Target: DUF460 domain-containing protein, possibly one domain of it: MKVIVGIDPGIITAISIIDINGNFVALESRRHFSKENIIEYLSRYGEPIIISCDVSNPPRLVKKISSTFNSRLILPSKNMTTKKKMKLVKRFEKMIKNKHERDALASAIFAYHKVLPLLRRIDKVVRENEKKEEIKAIAIKKKNIGNIKQLIENLEEFKN
Starting minibinder, 89 residues: DSIGKAVNILLKAKLAPSEKKNFVRGIKYIADNPEDPDAFKIFSGLSESLSDKDVDPEAVKKFKDLVEKLKKAKTAEERKKIVKEFLKQ

Modelled complex:
Amino acid sequence: MKVIVGIDPGIITAISIIDINGNFVALESRRHFSKENIIEYLSRYGEPIIISCDVSNPPRLVKKISSTFNSRLILPSKNMTTKKKMKLVKRFEKMIKNKHERDALASAIFAYHKVLPLLRRIDKVVRENEKKEEIKAIAIKKKNIGNIKQLIENLEEFKN
Amino acid sequence: DSIGKAVNILLKAKLAPSEKKNFVRGIKYIADNPEDPDAFKIFSGLSESLSDKDVDPEAVKKFKDLVEKLKKAKTAEERKKIVKEFLKQ
């Protein structure tokens, strides 16, 4: 399963996981949540294709997790406000236990919204099959939003 | 609580405590928000996550059946009944 991950790093670290359709998968917060434990936790849910944070310049920990999974790091152009984060998670507010979980989930939803236009374009041109999720993952990682037709052609040929 | 007990029984303790906690969150959300016609989507991600785990196939089937019933439900009363019946298993 391909997943989108939001991380709110700190003394209390929160992790959110949603699928590429924007559906809830997991929400976790732990005191002293080490890099190794975060990687283990994420691996239980699937392949992280996106890692996100609610700040424009996250701690090195977030960047290391993103590179470990060969995922795309999606960040806001400026630090997200509390108001924006509350709007992003409004549908899920009754599931959130603390502000760290809110911020992690808002990060994942922000990243989902960022790639949603690309995902919708792929849905229009690719028939429903098991390859569709893999096509979406490749398109997200390559940042080739404007080249969907070429991406599909390259995947179908696999050469040159 | 009855929700936590139902999840433990259905999953037969093959999941980590944090994973069971996420299913309890999902069930509580639907129980508390029967008016949300898209509530089943919360379980779509959770149910799909079970497919990659060493979990009792009967438990996976019960969660998938819950998702399908909730997807077809058209009223809050139907969703309340579906959740209530699921928790009795």
């Amino acid at each position: 399963m391909k997943v989108i991950v939001g991380i709110d790093p700190g003394i209390i670290t929160a992790i959110s996981i949603i699928d590429i359709n924007g559906n809830f998968v997991a929400l976790e917060s732990r005191r002293h949540f080490s890099k190794e434990n975060i990687i283990e936790y994420l691996s239980r849910y699937g392949e992280p294709i996106i890692i996100s944070c609610d700040v424009s310049n996250p701690p090195r920990l977030v960047k290391k997790i993103s590179s470990t999974f060969n995922s795309r790091l999606i960040l806001p152009s400026k630090n997200m406000t509390t108001k924006k984060k509350m709007k992003l998670v409004k549908r899920f507010e009754k599931m959130i236990k603390n502000k760290h979980e809110r911020d992690a989930l808002a990060s994942a939803i922000f990243a989902y919204h960022k790639v949603l236009p690309l995902l919708r374009r792929i849905d229009k041109v690719v028939r429903e099959n098991e390859k569709k999720e893999e096509i979406k993952a490749i398109a997200i990682k390559k940042k080739n939003i404007g080249n969907i037709k070429q991406l599909i052609e390259n995947l179908e040929e696999f050469k040159n | 609580d009855s929700i936590g007990k139902a999840v433990n029984i259905l999953l037969k303790a093959k999941l980590a405590p944090s994973e069971k906690k996420n299913f309890v969150r999902g069930i509580k959300y639907i129980a508390d928000n029967p008016e949300d016609p898209d509530a089943f989507k919360i379980f779509s991600g959770l149910s799909e996550s079970l497919s990659d785990k060493d979990v009792d196939p009967e438990a996976v089937k019960k969660f998938k059946d819950l998702v399908e019933k909730l997807k077809k439900a058209k009223t809050a009363e139907e969703r309340k009944k579906i959740v209530k019946e699921f928790l009795k298993q």

Everything here, structures and effects on binding alike, is the output of a structure prediction model; no binding has been measured.

The first candidate carries three substitutions on helix 3 of the binder: K41M, S49H and D52Q. In the starting design, the binder's Lys41 comes only marginally near the target's Asn23 and Arg91, and Ser49 is similarly marginal to the target's Met1, Val25 and Tyr45. Asp52 uses its side chain to hydrogen-bond to the backbone of the target's Met1. Does the K41M, S49H, D52Q variant show enhanced affinity over the incumbent, here the starting design?

Prediction: Yes, enhanced, and by a large margin. Met41 now lies against the target's Arg91 and Phe92, His49 against Tyr45, and Gln52 keeps the hydrogen bond to Met1 while also packing on it. Elsewhere, the binder's Ala16 and Glu19 gain contact with the target's Arg44, and Arg25 with Met95, while Tyr29 loses a hydrogen bond to the backbone of Arg91. An uncharged Met41 probably suits Phe92 better than lysine does, but the three changes arrive together and the gain cannot be divided among them. All three are carried forward.

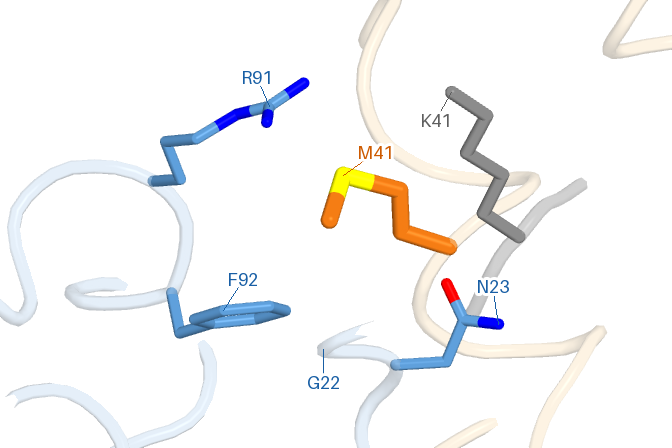
K41M beside the target's Gly22, Asn23, Arg91 and Phe92, with the old side chain in gray, the new one in orange and the target's residues in blue. Each close-up shows one of several predicted models, with close polar atoms joined by dashes; the text counts only contacts that most of the models share.

The next candidate changes Glu19, on helix 2 of the binder, to arginine. In the incumbent, Glu19 rests against the target's Arg44. Is E19R likely to be harmful to binding?

Prediction: Yes, likely harmful, and severely so. The model no longer settles on a trustworthy placement of the binder, so there are no new contacts to read. The likely reason is charge: E19R sets a positive side chain where the target already presents the positive Arg44. The incumbent keeps Glu19.

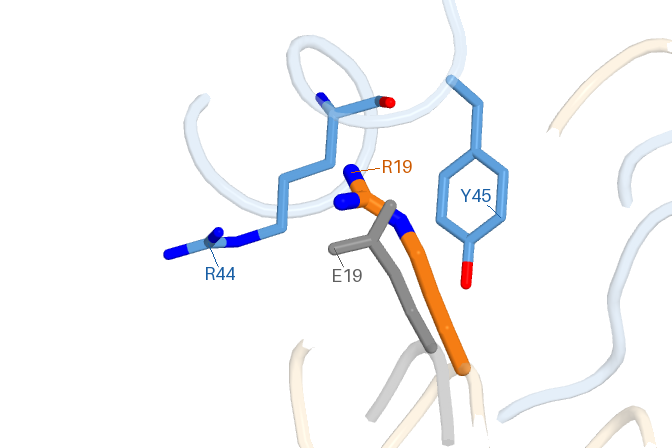
E19R laid onto the earlier design's pose, near the target's Arg44 and Tyr45.

One position earlier on helix 2, the binder's Ser18 packs on the target's Tyr41. The candidate replaces it with aspartate. True or false: the S18D variant binds the target less tightly than the incumbent does.

Prediction: False; it binds more tightly, by a clear margin. Asp18 keeps the contact with Tyr41 and adds a salt bridge with the target's Arg44. It also hydrogen-bonds to Tyr45 through both its side chain and its backbone, and neighboring Glu19 now packs on Tyr45 and gives it a backbone hydrogen bond. The gain probably comes from placing a negative charge beside Arg44. S18D joins the incumbent.

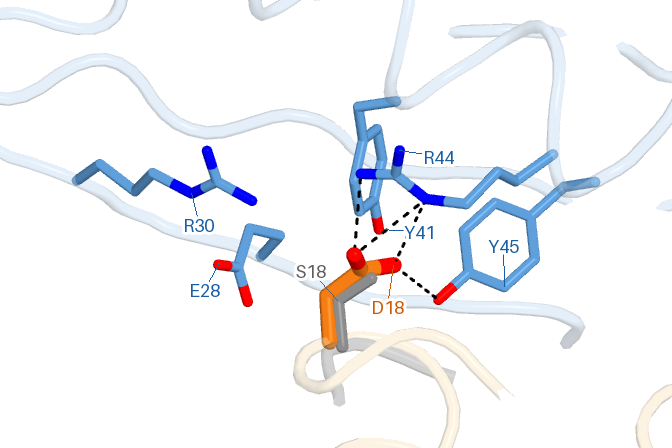
S18D with the target's Glu28, Arg30, Tyr41, Arg44 and Tyr45.

Arg25, in the middle of the binder's helix 2, is busy. It packs on the target's Leu27, Met95 and Lys97, hydrogen-bonds through its side chain to the backbone of Met95, and forms a salt bridge with Glu101, despite sitting near the like-charged Lys97. Can R25E be regarded as beneficial for engagement of the target?

Prediction: No, it is detrimental, and the loss is large. No reliable pose remains. Glutamate cannot pair with the target's Glu101 and would more likely repel it; the nearby Lys97 evidently does not make up for that. Arg25 stays.

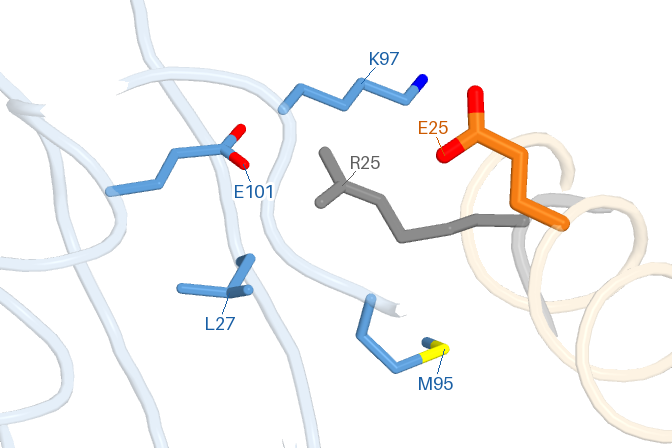
R25E laid onto the earlier design's pose, near the target's Leu27, Met95, Lys97 and Glu101.

Another candidate combines R25H, Y29D and E48S. Arg25 has the contacts just described; Tyr29, also on helix 2, packs on the target's Lys94 and Met95; Glu48, on helix 3, packs on Met1. A short answer is wanted for a report: what is the expected effect of R25H, Y29D and E48S together on binding?

Prediction: Expected to diminish binding greatly. The model again finds no dependable placement. One plausible contributor is histidine, smaller than arginine and less reliably charged, as a weaker partner for Glu101. With three substitutions at once, however, none can be singled out. The incumbent is unchanged.

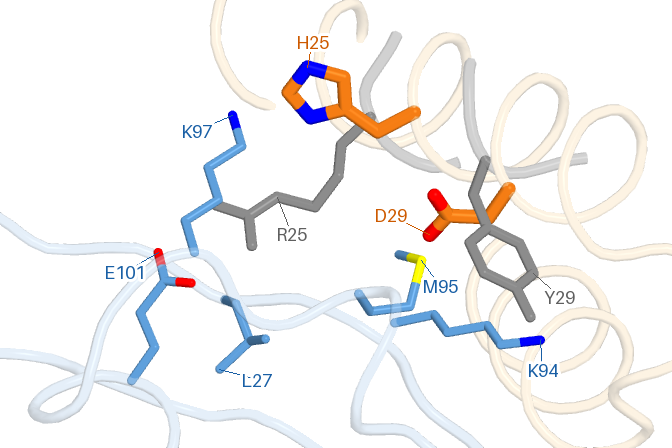
R25H and Y29D laid onto the earlier design's pose, near the target's Leu27, Lys94, Met95, Lys97 and Glu101.

Position 18 returns, now with a lysine. The incumbent's Asp18 packs on the target's Tyr41, forms a salt bridge with Arg44, and hydrogen-bonds to Tyr45 through side chain and backbone. Does the D18K variant show enhanced affinity over the incumbent?

Prediction: No, diminished, and by a wide margin. The confident pose disappears. As with E19R, a positive side chain probably meets repulsion from Arg44, where the aspartate had found a partner. Asp18 is retained.

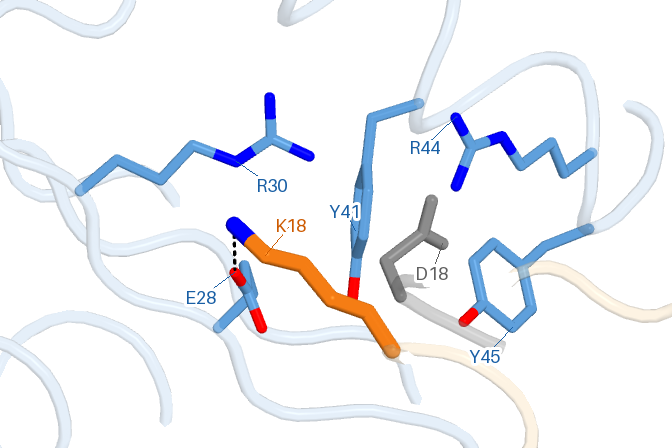
D18K with the target's Glu28, Arg30, Tyr41, Arg44 and Tyr45.

The next substitution is small: Tyr29 becomes phenylalanine, losing only a hydroxyl group. In the incumbent, Tyr29 packs on the target's Lys94 and Met95. Is Y29F likely to be harmful to binding?

Prediction: No, likely beneficial, and clearly so. Phe29 packs on the same two residues. Around it, the binder's Asn22 exchanges a hydrogen bond to the backbone of Val25 for one to Tyr45, Ser44 touches Asn23, and Leu46 reaches Phe24. The tyrosine's hydroxyl makes no hydrogen bond to the target in the incumbent, so a less polar ring may simply suit Met95 better. Y29F is carried forward.

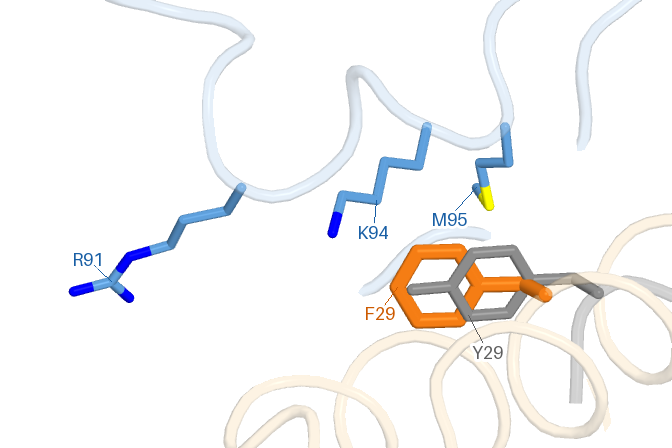
Y29F with the target's Arg91, Lys94 and Met95.

Glu48, on helix 3 of the binder, packs on the target's Met1. This candidate shortens it to serine, with no other change. True or false: the E48S variant binds the target less tightly than the incumbent does.

Prediction: False; binding is roughly equal. Ser48 still packs on Met1. Elsewhere contacts trade places: Asn22 returns from Tyr45 to the backbone of Val25, Ser44 hydrogen-bonds to Asn23, and Gln52 gains a hydrogen bond to the backbone of Tyr45, while Leu46 lets go of Phe24. Glu48 has no charged partner on the target, which may be why losing its charge costs little. The incumbent keeps Glu48.

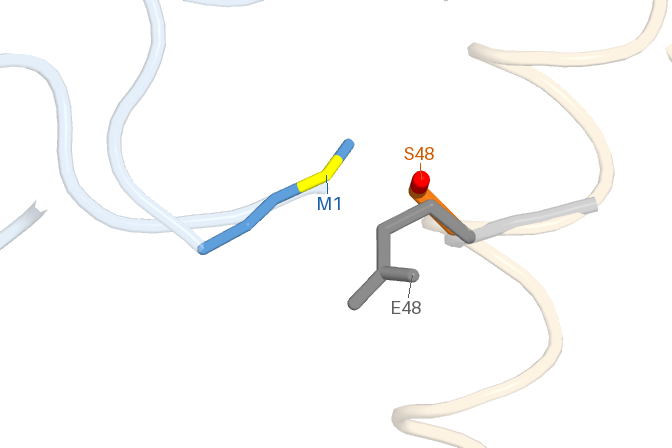
E48S beside the target's Met1.

Ala13 sits in a loop of the binder and has no lasting contact with the target. The candidate makes it glycine. Can A13G be regarded as beneficial for engagement of the target?

Prediction: No, it is detrimental, by a clear margin. Gly13 does not touch the target either, and no other contact changes, so the interface offers no explanation. Ala13 remains.

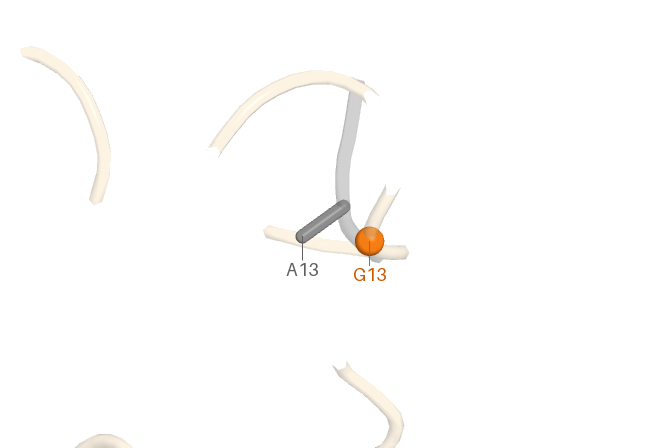
A13G, with no target residue close enough to be drawn.

Gly45 lies on helix 3 of the binder, close to the target's Met1, Asp19, Asn23, Phe24 and Val25 but making only marginal contact with them. Here it becomes arginine. For the same report, briefly: what is the expected effect of G45R on binding?

Prediction: Expected to diminish binding greatly. No trustworthy pose survives. Glycine has no side chain and arginine has a long one, so the likeliest problem is bulk in a place with little room. Gly45 stays.

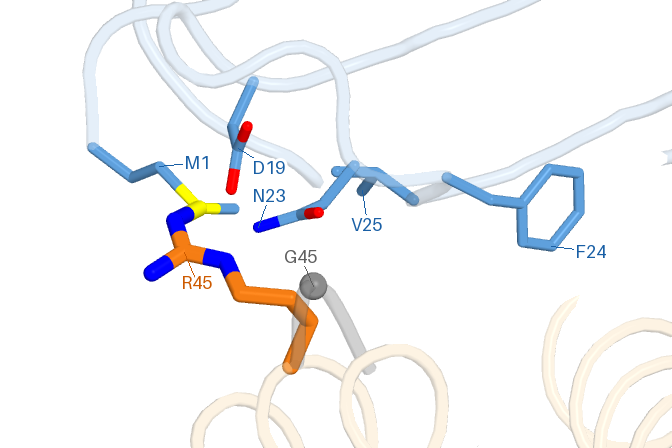
G45R with the target's Met1, Asp19, Asn23, Phe24 and Val25.

Three substitutions come together next: R25H, F29W and N33L. Arg25 still packs on the target's Leu27, Met95 and Lys97 and pairs with Glu101, and its side chain now hydrogen-bonds to the backbone of both Leu27 and Met95. Phe29 packs on Lys94 and Met95. Asn33, in a loop, is only marginally near Lys94. Does the R25H, F29W, N33L variant show enhanced affinity over the incumbent?

Prediction: No, diminished, and heavily. The placement is again unreliable. Losing the arginine's partnership with Glu101 may contribute, but R25H has appeared only in company, so neither it nor the larger ring nor the leucine can be blamed alone. Nothing is carried forward.

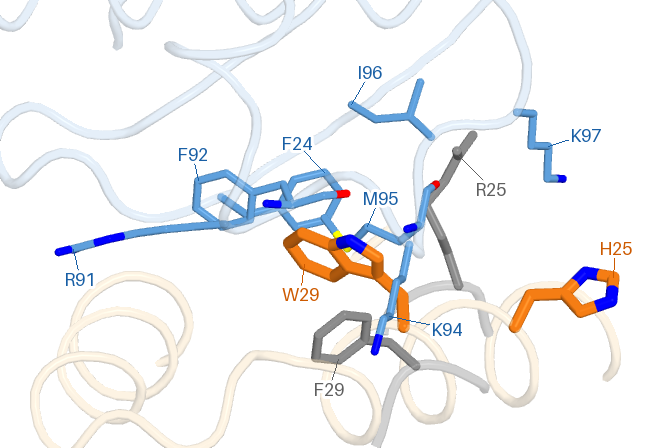
R25H and F29W laid onto the earlier design's pose, near the target's Phe24, Arg91, Phe92, Lys94, Met95, Ile96 and Lys97.

Gln52, toward the end of helix 3, hydrogen-bonds through its side chain to the backbone of the target's Met1 and also packs on that residue. The candidate substitutes leucine, which is similar in size but nonpolar. Is Q52L likely to be harmful to binding?

Prediction: Yes, likely harmful, to a clear but not drastic degree. Leu52 still packs on Met1, but the hydrogen bond is gone, as leucine has no polar group to make it. Farther away, Asp18 loses its backbone hydrogen bond to Tyr45. Gln52 is kept.

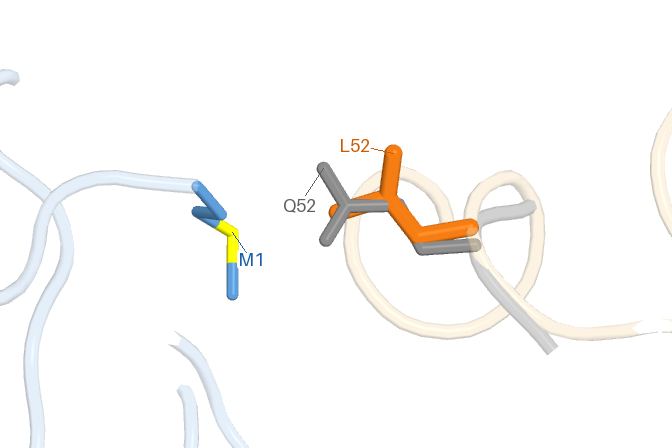
Q52L beside the target's Met1.

Now Asp18 goes back to the serine of the starting design, in the setting of the later substitutions. The aspartate packs on the target's Tyr41, forms a salt bridge with Arg44 and hydrogen-bonds to Tyr45 through side chain and backbone. True or false: the D18S variant binds the target less tightly than the incumbent does.

Prediction: True, it binds less tightly, by a clear margin. Ser18 keeps only the packing on Tyr41, and Glu19 loses its backbone hydrogen bond to Tyr45. An uncharged serine cannot form the salt bridge with Arg44, which probably accounts for much of the loss. Asp18 stays.

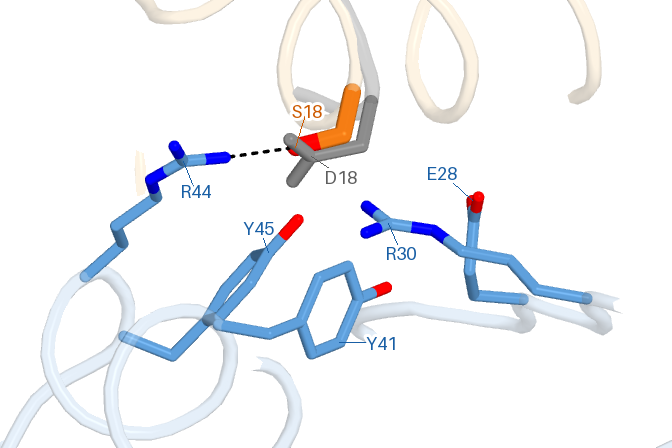
D18S with the target's Glu28, Arg30, Tyr41, Arg44 and Tyr45.

Ile82 is on helix 5 of the binder, without lasting contact with the target. The candidate trims it to alanine. Can I82A be regarded as beneficial for engagement of the target?

Prediction: Yes, it is beneficial, by a clear margin. Ala82 makes no contact of its own. At the interface, Asn22 swaps its hydrogen bond to Tyr45 for one to the backbone of Val25, and Ser44 hydrogen-bonds to Asn23 instead of packing on it. The same two shifts accompany E48S, which leaves binding level, so they hardly explain the gain. I82A is carried forward all the same.

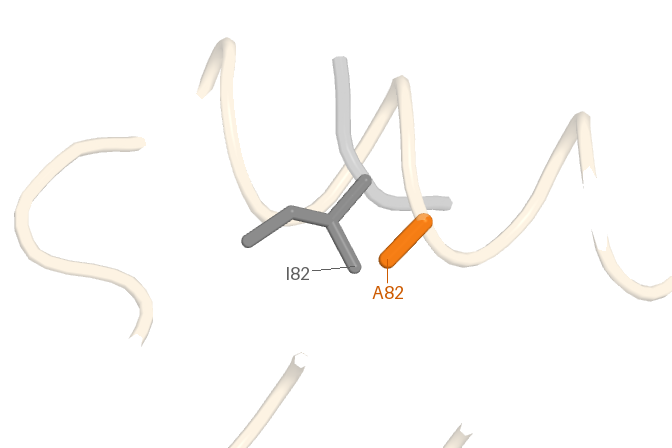
I82A, with no target residue close enough to be drawn.

Ile3, on helix 1 of the binder, also lacks a lasting contact with the target. Leucine, its isomer, takes its place. Once more for the report: what is the expected effect of I3L on binding?

Prediction: Expected to have no real effect. Leu3 does not touch the target, and the contacts elsewhere stay as they are. A swap between two nonpolar side chains of equal size, away from the interface, plausibly changes little. The incumbent keeps Ile3.

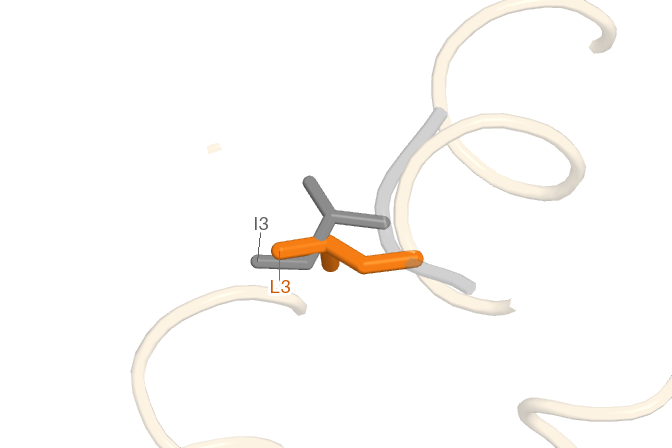
I3L, with no target residue close enough to be drawn.

The following candidate combines E19W, N22L and H49L. Glu19 packs on the target's Arg44 and Tyr45 and gives Tyr45 a backbone hydrogen bond. Asn22 packs on Ala26, and its side chain hydrogen-bonds to the backbone of Val25 and Leu27. His49 packs on Met1 and Tyr45. Does the E19W, N22L, H49L variant show enhanced affinity over the incumbent?

Prediction: No, diminished, and by a large margin. The model loses its confident pose. Leucine at position 22 cannot make the side-chain hydrogen bonds that asparagine makes to the target's strand, which may be part of the trouble, but the three substitutions are not separated. All three original residues stay.

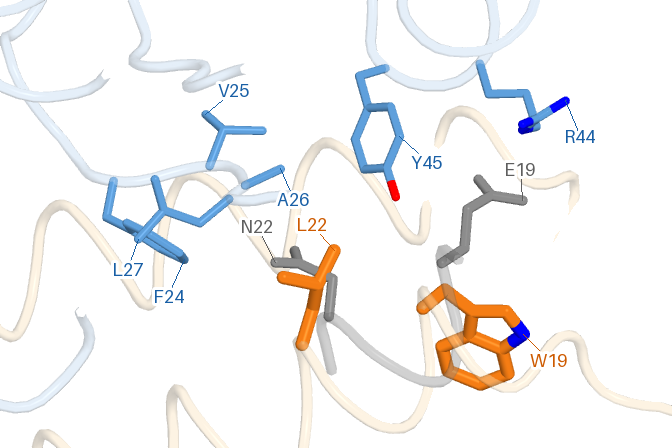
N22L and E19W laid onto the earlier design's pose, near the target's Phe24, Val25, Ala26, Leu27, Arg44 and Tyr45.

Another triple follows: K21R, M41K and I42V. Lys21 forms a salt bridge with the target's Glu28. Met41 packs on Arg91 and Phe92 and shares a backbone-to-backbone hydrogen bond with Phe24. Ile42 packs on Phe24, Phe92 and Met95. Is this combination likely to be harmful to binding?

Prediction: Yes, likely harmful, and strongly. Arg21 keeps the salt bridge with Glu28 but comes near the like-charged Arg30. Lys41 is left with marginal contact to Asn23, and Val42 packs on Phe24 alone. Phe29 moves onto Arg91 and Phe92, and Asp36 pairs with Arg91, but Ala16 loses Arg44, and Asp18 loses a salt bridge with Arg30 and its backbone hydrogen bond to Tyr45. Reduced nonpolar cover at positions 41 and 42 is a reasonable suspect, though the shares of the three remain unknown.

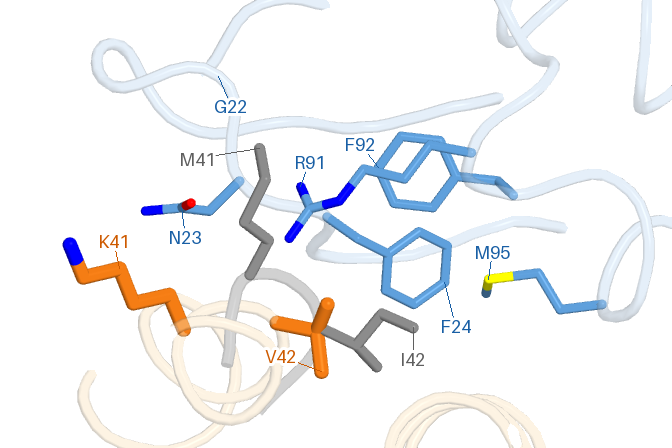
M41K and I42V with the target's Gly22, Asn23, Phe24, Arg91, Phe92 and Met95.

The overall best is therefore the incumbent that includes I82A. It differs from the starting design by S18D, Y29F, K41M, S49H, D52Q and I82A, and is predicted to bind far more strongly: DSIGKAVNILLKAKLAPDEKKNFVRGIKFIADNPEDPDAFMIFSGLSEHLSQKDVDPEAVKKFKDLVEKLKKAKTAEERKKAVKEFLKQ

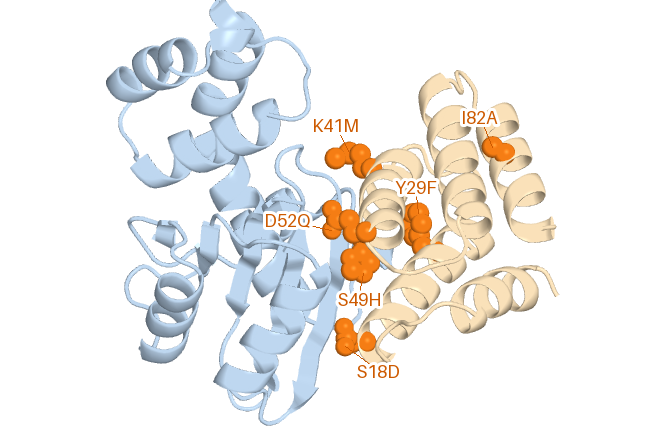
The whole final complex, with the target in pale blue, the binder in pale orange and the side chains that differ from the start as orange spheres.

What does this target want from a binder? The predictions favor negative charge facing its Arg44. Aspartate at position 18 is the best-supported choice: serine is weaker there and lysine far worse. Glutamate suits position 19, where arginine fails; tryptophan has been tried only within a failing group. Position 25 wants arginine, to pair with Glu101 while packing on Leu27 and Met95. Glutamate fails there outright, and histidine appears only in failing combinations.

Around Met95 and Phe92, the predictions favor nonpolar side chains: phenylalanine at 29, methionine at 41 and isoleucine at 42. The evidence for 29 is a clean single change, whereas that for 41 and 42 comes from grouped substitutions. Position 52 wants a side chain that can both hydrogen-bond to the backbone of Met1 and pack on it, as glutamine does. Asparagine at 22 makes similar bonds to the strand at Val25 and Leu27, though its replacement has not been tested alone. Position 48 is tolerant, and histidine at 49 remains plausible but unisolated.

The things to avoid are positive charge at 18 or 19, negative charge at 25 and a bulky side chain at 45. Residues away from the interface deserve care too: A13G weakens predicted binding and I82A improves it, and the contacts explain neither.